User: A phenylalanine on the target seems to anchor this site, because three different side chains of my starting nanobody touch it. The target is a helix-turn-helix transcriptional regulator from the Terrabacteria group. I want to learn which edits improve the nanobody against it. Here are the sequences, with residues counted straight along each chain rather than by an antibody scheme.
Target: MTNSKQINIYNVIGKNIKKYRKEKGFTQRKLAETLLLSESFIAKLESDTYQTISIDTLEQIAIFLNVDITNFFDKSIVEEKKELVMS
Starting nanobody: QVQLVESGGGLVQAGGSLRLSCAASGNFDNVLYVGWYRQTPGSQRELVATILNIRRGTAGNTNYVDSVKGRFTISGDNAKNTVYLQMSSLKPEDTAVYYCNLVQLSPSSNKGQEYWGQGTQVTVSS

Backbone model:
């Protein structure tokens, strides 16, 4: 029942998706369209809101962005930037 | 540059079948996505089917809109740089201009680049 260092895995996933999507020059709309997802879903997934995603969908995103699916679980994107940006 | 040429459209009776082809010429490396779209006069272009990762030889990453699921099949032939849309059990509602859309990762910029074909007419008579 300790919650002292819990990281929301869906925020980790979403922020990494945003990183690689922008790196490859795709809009949220293009990403959503290619995978038959709504643009709103992608926007929520990439934001600080709580939005879940299935492994199957995550695999399709990884394939489209041409990155290893494990890259979406890199917690450094949240731990470091969250502490630095905390205001 | 990539050029896309669709072919295989035509007039067919309801219940019939057609196979559309989208042949790519030029640099066909790093293709991330191919999608088939269709458009009727006065409407926006709509997605029909997609295939990801066609250059890796795996066809397991396809998606279909509900209205064509079970009737249309998207597939790729990497040796011919061609993507197909096999259309079966055609309905008058499937009448449209069909376009293929290809997204390629530019080797120099590592950015996605998008290409469209000219379209091919499919007409399904009742």
């Amino acid at each position: 029942m300790t919650n002292s260092k819990q990281i929301n895995i869906y925020n980790v996933i979403g922020k990494n998706i945003k990183k690689y999507r922008k790196e490859k020059g795709f809009t949220q709309r293009k990403l959503a369209e290619t995978l038959l997802l709504s643009e709103s879903f992608i926007a929520k997934l990439e934001s600080d809101t709580y939005q879940t995603i299935s492994i199957d969908t995550l695999e399709q995103i990884a394939i489209f962005l041409n990155v290893d699916i494990t890259n979406f679980f890199d917690k450094s994107i949240v731990e470091e930037k969250k502490e630095l940006v905390m205001s | 540059q990539v050029q896309l040429v669709e072919s295989g459209g035509g007039l067919v009776q309801a219940g019939g079948s057609l196979r559309l082809s989208c042949a790519a010429s030029g640099n066909f490396d790093n293709v991330l996505y191919v999608g088939w779209y269709r458009q009727t006069p006065g409407s926006q272009r709509e997605l029909v089917a997609t295939i990801l990762n066609i250059r890796r030889g795996t066809a397991g990453n396809t998606n279909y809109v509900d209205s064509v699921k079970g009737r249309f099949t998207i597939s790729g032939d990497n040796a011919k740089n061609t993507v197909y849309l096999q259309m079966s059990s055609l309905k008058p509602e499937d009448t449209a201009v069909y376009y293929c859309n290809l997204v390629q990762l530019s080797p120099s910029s590592n950015k996605g680049q998008e290409y469209w074909g000219q379209g091919t007419q499919v007409t399904v008579s009742s």
What does the interface look like before any edit?

Expert: Nobody has measured binding here; the structures and the effects I describe all come from a structure prediction model. In the starting model, the phenylalanine is the target's Phe64, touched by the binder's Leu32 and Tyr33 in the first binding loop (CDR1) and Leu52 in the second (CDR2). Leu32 also reaches the target's Phe26 and Asn66, while Leu52 covers Gln60 and Ile63. The third loop (CDR3) faces a more charged patch: binder Glu114 forms a salt bridge with target Lys30, and binder Leu105 and Lys111 lie against target Lys24. From the framework, binder Tyr37 hydrogen-bonds to target Glu33.

User: Take Leu105 in CDR3 first. How does predicted binding shift, if at all, with L105V?

Expert: It is predicted to shift downward, so the starting design remains the current lead. Leu105 rests against the target's Lys24, and the model can't settle where Val105 goes. Valine is also hydrophobic but smaller, so it may cover less of the lysine.

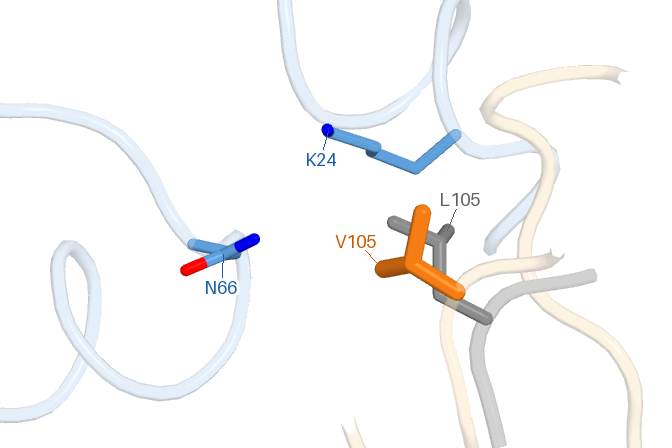
L105V near the target's Lys24 and Asn66, with the old side chain in gray, the new one in orange and the target's residues in blue. Here and below, any dashes link polar atoms that lie close in one sampled model; the text follows the consensus of the predictions, so the two can differ.

User: Now three edits together: F28V in CDR1, with G112A and E114D in CDR3. Should I expect F28V + G112A + E114D to boost binding?

Expert: No, expect a predicted decline; the current lead stays. Phe28 has no steady contact with the target. Gly112 pairs backbone to backbone with target Lys24, and Glu114 holds the salt bridge to Lys30. None of the three replacements is placed reliably. Aspartate keeps the negative charge but is shorter, so it may reach Lys30 less well. With three edits made at once, that remains only a possibility.

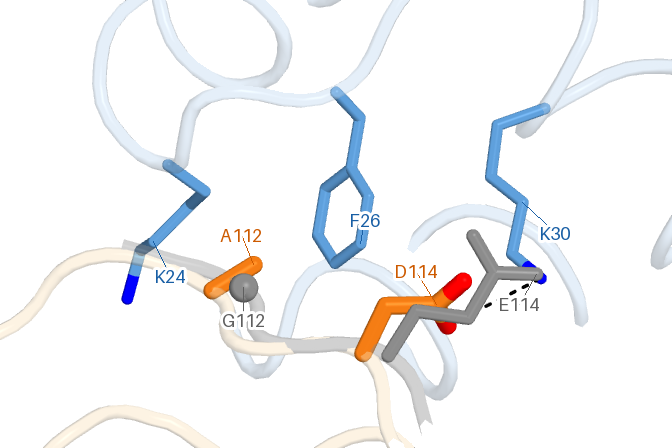
G112A and E114D near the target's Lys24, Phe26 and Lys30.

User: Let me isolate the glycine position. My colleague thinks the G112D mutant binds more poorly than the current lead. Is that true?

Expert: Your colleague is right, according to the model, and the predicted loss is large. The lead is unchanged. Gly112 shares a backbone hydrogen bond with target Lys24, while Asp112 has no dependable placement. Charge alone would not have suggested this, since an acid near a lysine could attract it. The contacts don't explain the size of the drop.

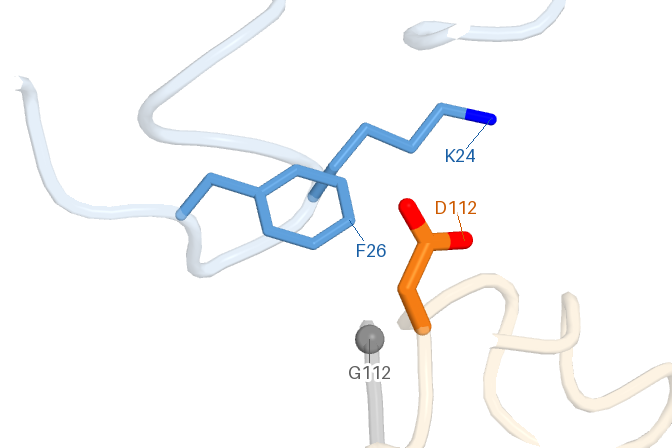
G112D near the target's Lys24 and Phe26.

User: Over to CDR2. Quick sanity check on R56W: gain, loss, or wash?

Expert: A wash, as predicted, so the edit is not carried forward. Arg56 has no steady contact with the target in the current lead, and Trp56 finds none either. Swapping a charged side chain for a large aromatic one probably matters little when neither meets the target.

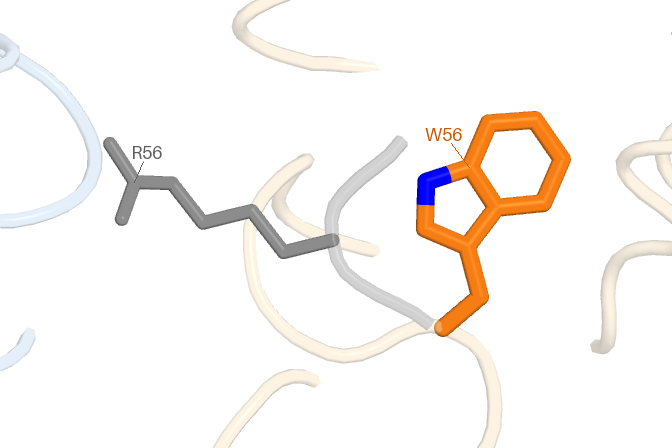
R56W, with the old binder laid onto the new model and no target residue close enough to be drawn.

User: Next, an edit in CDR2 joined by two in CDR3: L52S + V103P + G112H. Is this mutant predicted to be an improvement on the current lead?

Expert: No, it is a predicted step backward, and the lead stands. Leu52 packs against target Gln60, Ile63 and Phe64, Val103 touches Phe26, and Gly112 makes its backbone bond to Lys24. The model gives no trustworthy position for any of the replacements. Serine is small and polar, so it probably offers Ile63 and Phe64 a poorer surface than leucine does. The other two edits could be just as responsible.

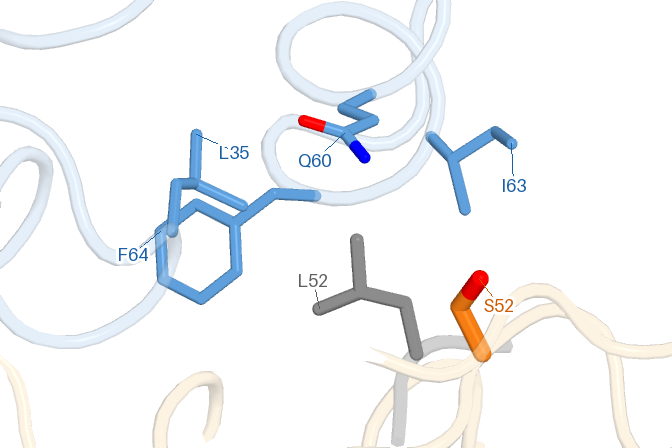
L52S near the target's Leu35, Gln60, Ile63 and Phe64.

User: Back in CDR1, Leu32 touches Phe26, Phe64 and Asn66. How does binding shift, if at all, with L32V?

Expert: It isn't predicted to shift noticeably, so Leu32 stays in the current lead. Val32 still packs against target Phe64 and Asn66 but no longer reaches Phe26. The binder's Leu105 picks up Phe26 instead, while Thr50 loses its hydrogen bond to the backbone of target Thr34. These small gains and losses may roughly cancel.

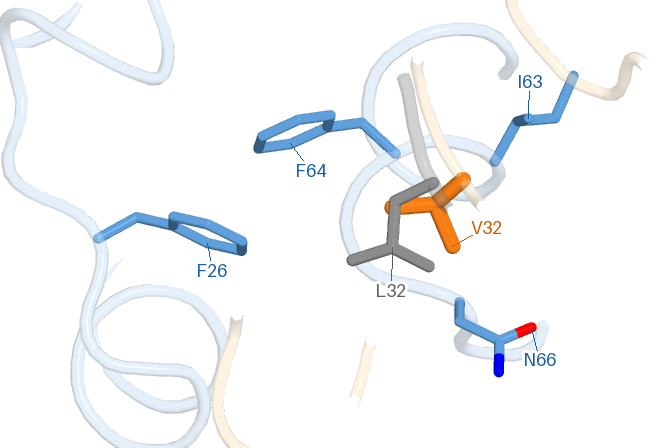
L32V near the target's Phe26, Ile63, Phe64 and Asn66.

User: Should I expect Y33H + G112S + E114L, one edit in CDR1 and two in CDR3, to boost binding?

Expert: No, expect a decline, by the model's estimate; the lead doesn't change. Tyr33 packs on target Thr34 and Phe64, Gly112 bonds to the backbone of Lys24, and Glu114 pairs with Lys30. All three new side chains are left without a reliable position. Leucine has no charge, so E114L removes any chance of that salt bridge, which probably hurts. The mutant can't show how much each edit contributes.

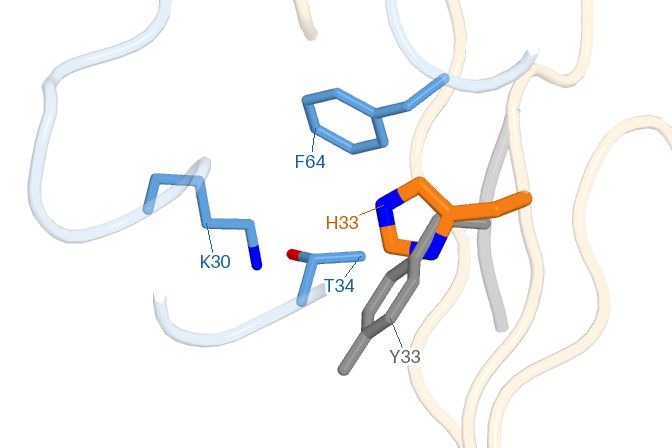
Y33H near the target's Lys30, Thr34 and Phe64.

User: Try Tyr33 by itself, then. My colleague thinks the Y33K mutant binds more poorly than the current lead. Is that so?

Expert: No, the model predicts that it binds more strongly, so Y33K is carried forward and the mutant becomes the current lead. Lys33 still packs against target Thr34 and Phe64, as the tyrosine did. Yet it sits near Lys30, another positive charge, which would normally be unfavorable. Elsewhere, Leu52 loses Gln60, Asn63 loses Leu36, and Asn101 loses its hydrogen bond to Lys30. The listed contacts don't account for the gain.

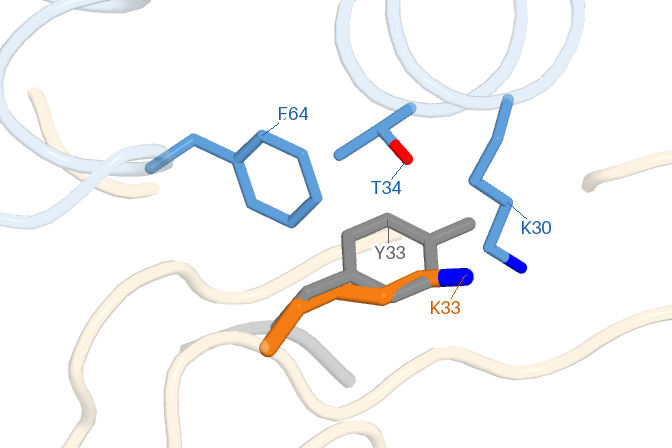
Y33K near the target's Lys30, Thr34 and Phe64.

User: With Lys33 in place, look at Lys111 in CDR3. Quick sanity check on K111F: gain, loss, or wash?

Expert: Loss, and a large one by prediction, so Lys111 stays in the current lead. Its side chain hydrogen-bonds to the backbone of target Glu23 and lies along Lys24. Phe111 can't be placed with confidence. A phenylalanine side chain can't form that hydrogen bond, which may be part of the cost.

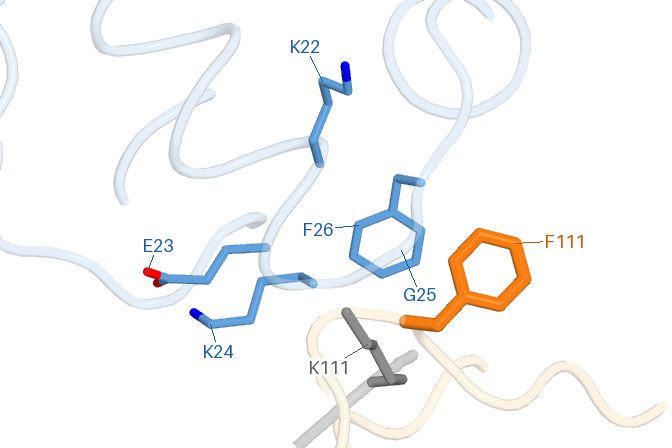
K111F, laid onto the earlier design's model, near the target's Lys22, Glu23, Lys24, Gly25 and Phe26.

User: Now L32F in CDR1 with N101E and K111H in CDR3. Is L32F + N101E + K111H predicted to be an improvement on the current lead?

Expert: No, the model puts it far behind, and the lead is kept. Leu32 packs on target Phe26, Phe64 and Asn66, Asn101 only just approaches Lys30, and Lys111 holds Glu23's backbone and Lys24. The model is unsure of all three new side chains. An acid near Lys30 might have looked attractive on charge, but any such benefit doesn't rescue the combination. Nothing here separates the three effects.

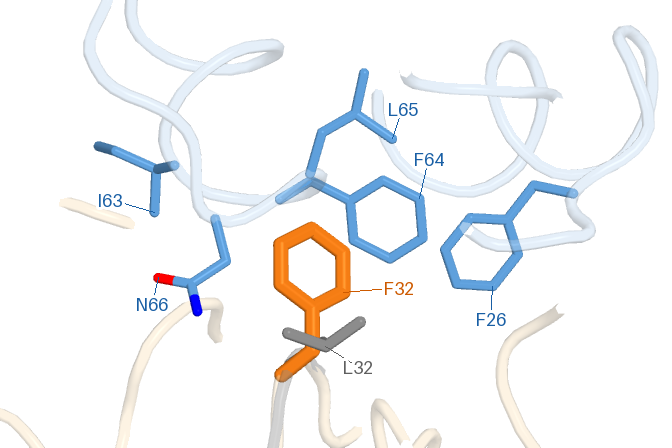
L32F, laid onto the earlier design's model, near the target's Phe26, Ile63, Phe64, Leu65 and Asn66.

User: Return to Leu105, which still packs on the target's Lys24. How does binding shift, if at all, with the larger side chain in L105F?

Expert: It shifts sharply downward in the prediction, and Leu105 is retained. The model finds no dependable place for Phe105. The smaller valine also did worse here, though in the earlier lead, so leucine's size may suit this spot better than either.

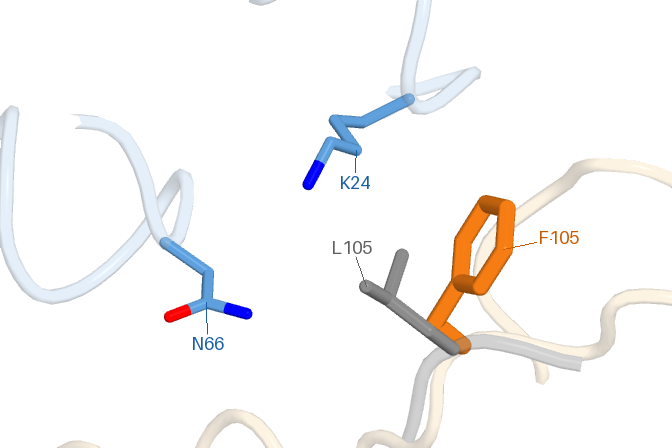
L105F near the target's Lys24 and Asn66.

User: Should I expect L52I + L105P + K111R, one edit in CDR2 and two in CDR3, to boost binding?

Expert: No, expect a large predicted decline; the current lead holds. Leu52 packs on target Ile63 and Phe64, Leu105 on Lys24, and Lys111 on Lys24 while bonding to the backbone of Glu23. None of the new side chains settles reliably. Two of the edits look mild, since isoleucine stays hydrophobic and arginine stays positive. Proline is smaller and more rigid than leucine, so it may serve Lys24 poorly, but the combination can't prove it.

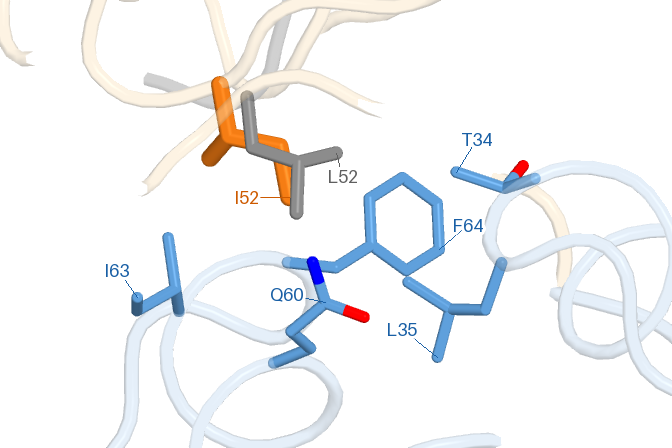
L52I, laid onto the earlier design's model, near the target's Thr34, Leu35, Gln60, Ile63 and Phe64.

User: Thr58, in CDR2, has no steady contact with the target. My colleague thinks the T58Y mutant binds more poorly than the current lead. Do you agree?

Expert: No, it is predicted to bind more strongly, so T58Y joins Y33K in the new current lead. Tyr58 packs against target Ile63, where threonine reached nothing. Leu52 regains Gln60, and Asn53 now hydrogen-bonds to both the backbone of Ile63 and Asn66. The large aromatic side chain probably helps by covering hydrophobic Ile63.

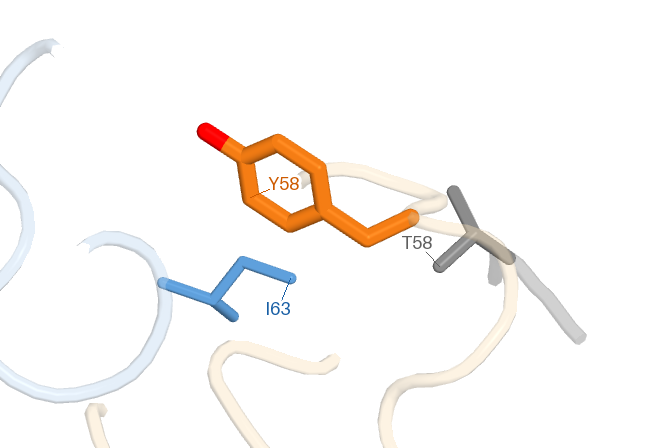
T58Y near the target's Ile63.

User: In this lead, Arg56 hydrogen-bonds to the target's Asn66. Quick sanity check on L32V + R56K + L105Y: gain, loss, or wash?

Expert: Loss, the model predicts, so none of these edits is kept. Tyr105 actually makes more contacts than Leu105: it touches target Lys24, Phe26, Phe64, Leu65 and Asn66, and bonds to the backbone of Phe64. But Val32 keeps only Asn66, and Lys56 loses its hydrogen bond to that residue. Thr50 drops its bond to Thr34's backbone, and Asn53 drops both of its hydrogen bonds. Those polar losses may outweigh what the tyrosine gains.

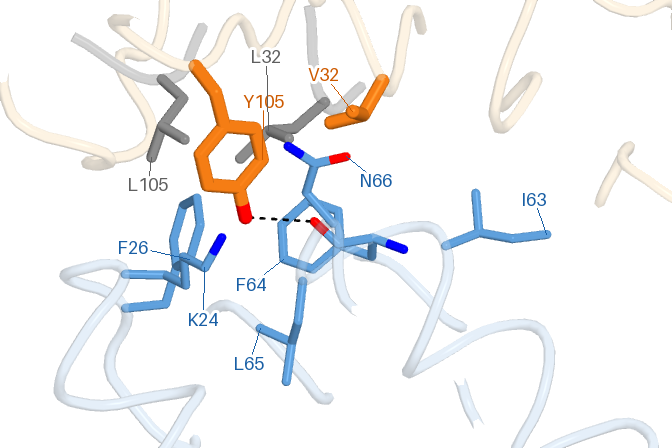
L105Y and L32V near the target's Lys24, Phe26, Ile63, Phe64, Leu65 and Asn66.

User: Leu32 could also be made polar. Is L32N alone predicted to be an improvement on the current lead?

Expert: No, it is a large step backward in the prediction, and Leu32 remains. Asn32 gains a hydrogen bond to the backbone of target Phe64 and still packs on that residue, but it gives up Phe26 and Asn66. Leu105 picks up Phe26 and Asn110 picks up Lys24. Meanwhile, Asn53 loses its hydrogen bonds to Ile63's backbone and Asn66, and Tyr58 lets go of Ile63. Losing those neighboring contacts may cost more than the new bond returns.

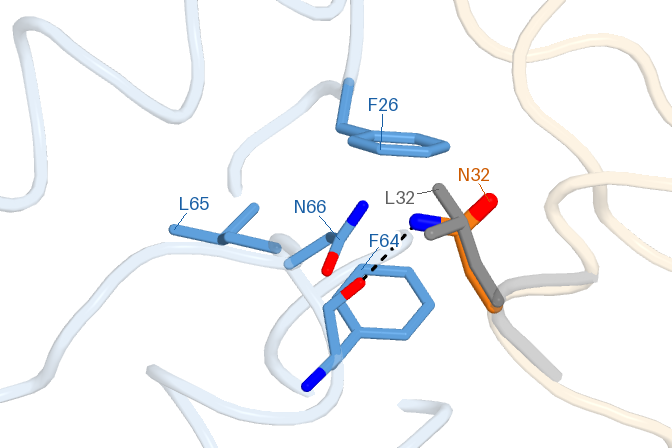
L32N near the target's Phe26, Phe64, Leu65 and Asn66.

User: Now the same asparagine with company: D29Y + L32N in CDR1 and G112P in CDR3. How does binding shift, if at all?

Expert: It is predicted to shift upward, and all three edits are carried forward. Asn32 bonds to the backbone of target Phe64 and packs on both Phe26 and Phe64. Pro112 gives up the glycine's backbone bond to Lys24 but packs on Gly25 and Phe26. Tyr29, like Asp29, has no steady contact. Nearby, Asn30 gains Asn66 and Leu105 gains Phe26, while Leu52 loses Ile63 and Lys111 loses Glu23 and Lys24. L32N alone did far worse, so its partners matter, perhaps because Asn53 and Tyr58 keep their contacts this time. Which partner deserves the credit is unresolved.

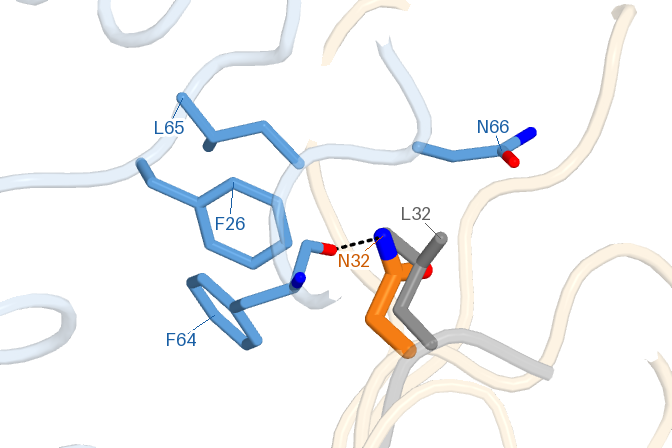
L32N, in the mutant that also carries D29Y and G112P, near the target's Phe26, Phe64, Leu65 and Asn66.

User: Which design ends up best, and what does this target want from a binder?

Expert: The last mutant is the overall best, predicted to be far better than the starting nanobody. It carries D29Y, L32N, Y33K, T58Y and G112P.
Final nanobody: QVQLVESGGGLVQAGGSLRLSCAASGNFYNVNKVGWYRQTPGSQRELVATILNIRRGYAGNTNYVDSVKGRFTISGDNAKNTVYLQMSSLKPEDTAVYYCNLVQLSPSSNKPQEYWGQGTQVTVSS

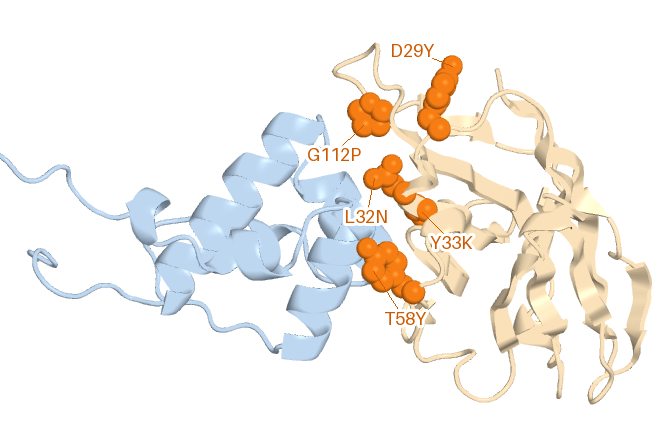
The whole final complex, with the target in pale blue, the binder in pale orange and the side chains that differ from the start as orange spheres.

The predictions favor a binder that covers the target's Phe26, Ile63 and Phe64 while satisfying the polar groups around them. In CDR2, that means a large aromatic at 58 for Ile63, leucine at 52 for Leu35, Gln60 and Phe64, and asparagine at 53 to hydrogen-bond with Ile63's backbone and Asn66. Leucine at 52 was only challenged in combinations, so the case for it is softer.

In CDR1, lysine at 33 is favored despite nearby Lys30. Position 32 depends on its surroundings: valine alone changes little, and asparagine alone does badly but belongs to the best combination.

In CDR3, keep leucine at 105, since every replacement tried there is predicted to be worse, two of them on their own. Keep lysine at 111 too, although its contacts vanish in the final model. An acid at 114 suits Lys30, and glutamate is the safer choice, though its replacements were never tested alone. At 112, avoid aspartate; proline works in the final combination but is untested alone.

In the framework, Tyr37 meets Glu33 with a hydrogen bond, and it was never varied. Above all, don't simply count contacts: the tyrosine at 105 gained several in a mutant still predicted to be worse.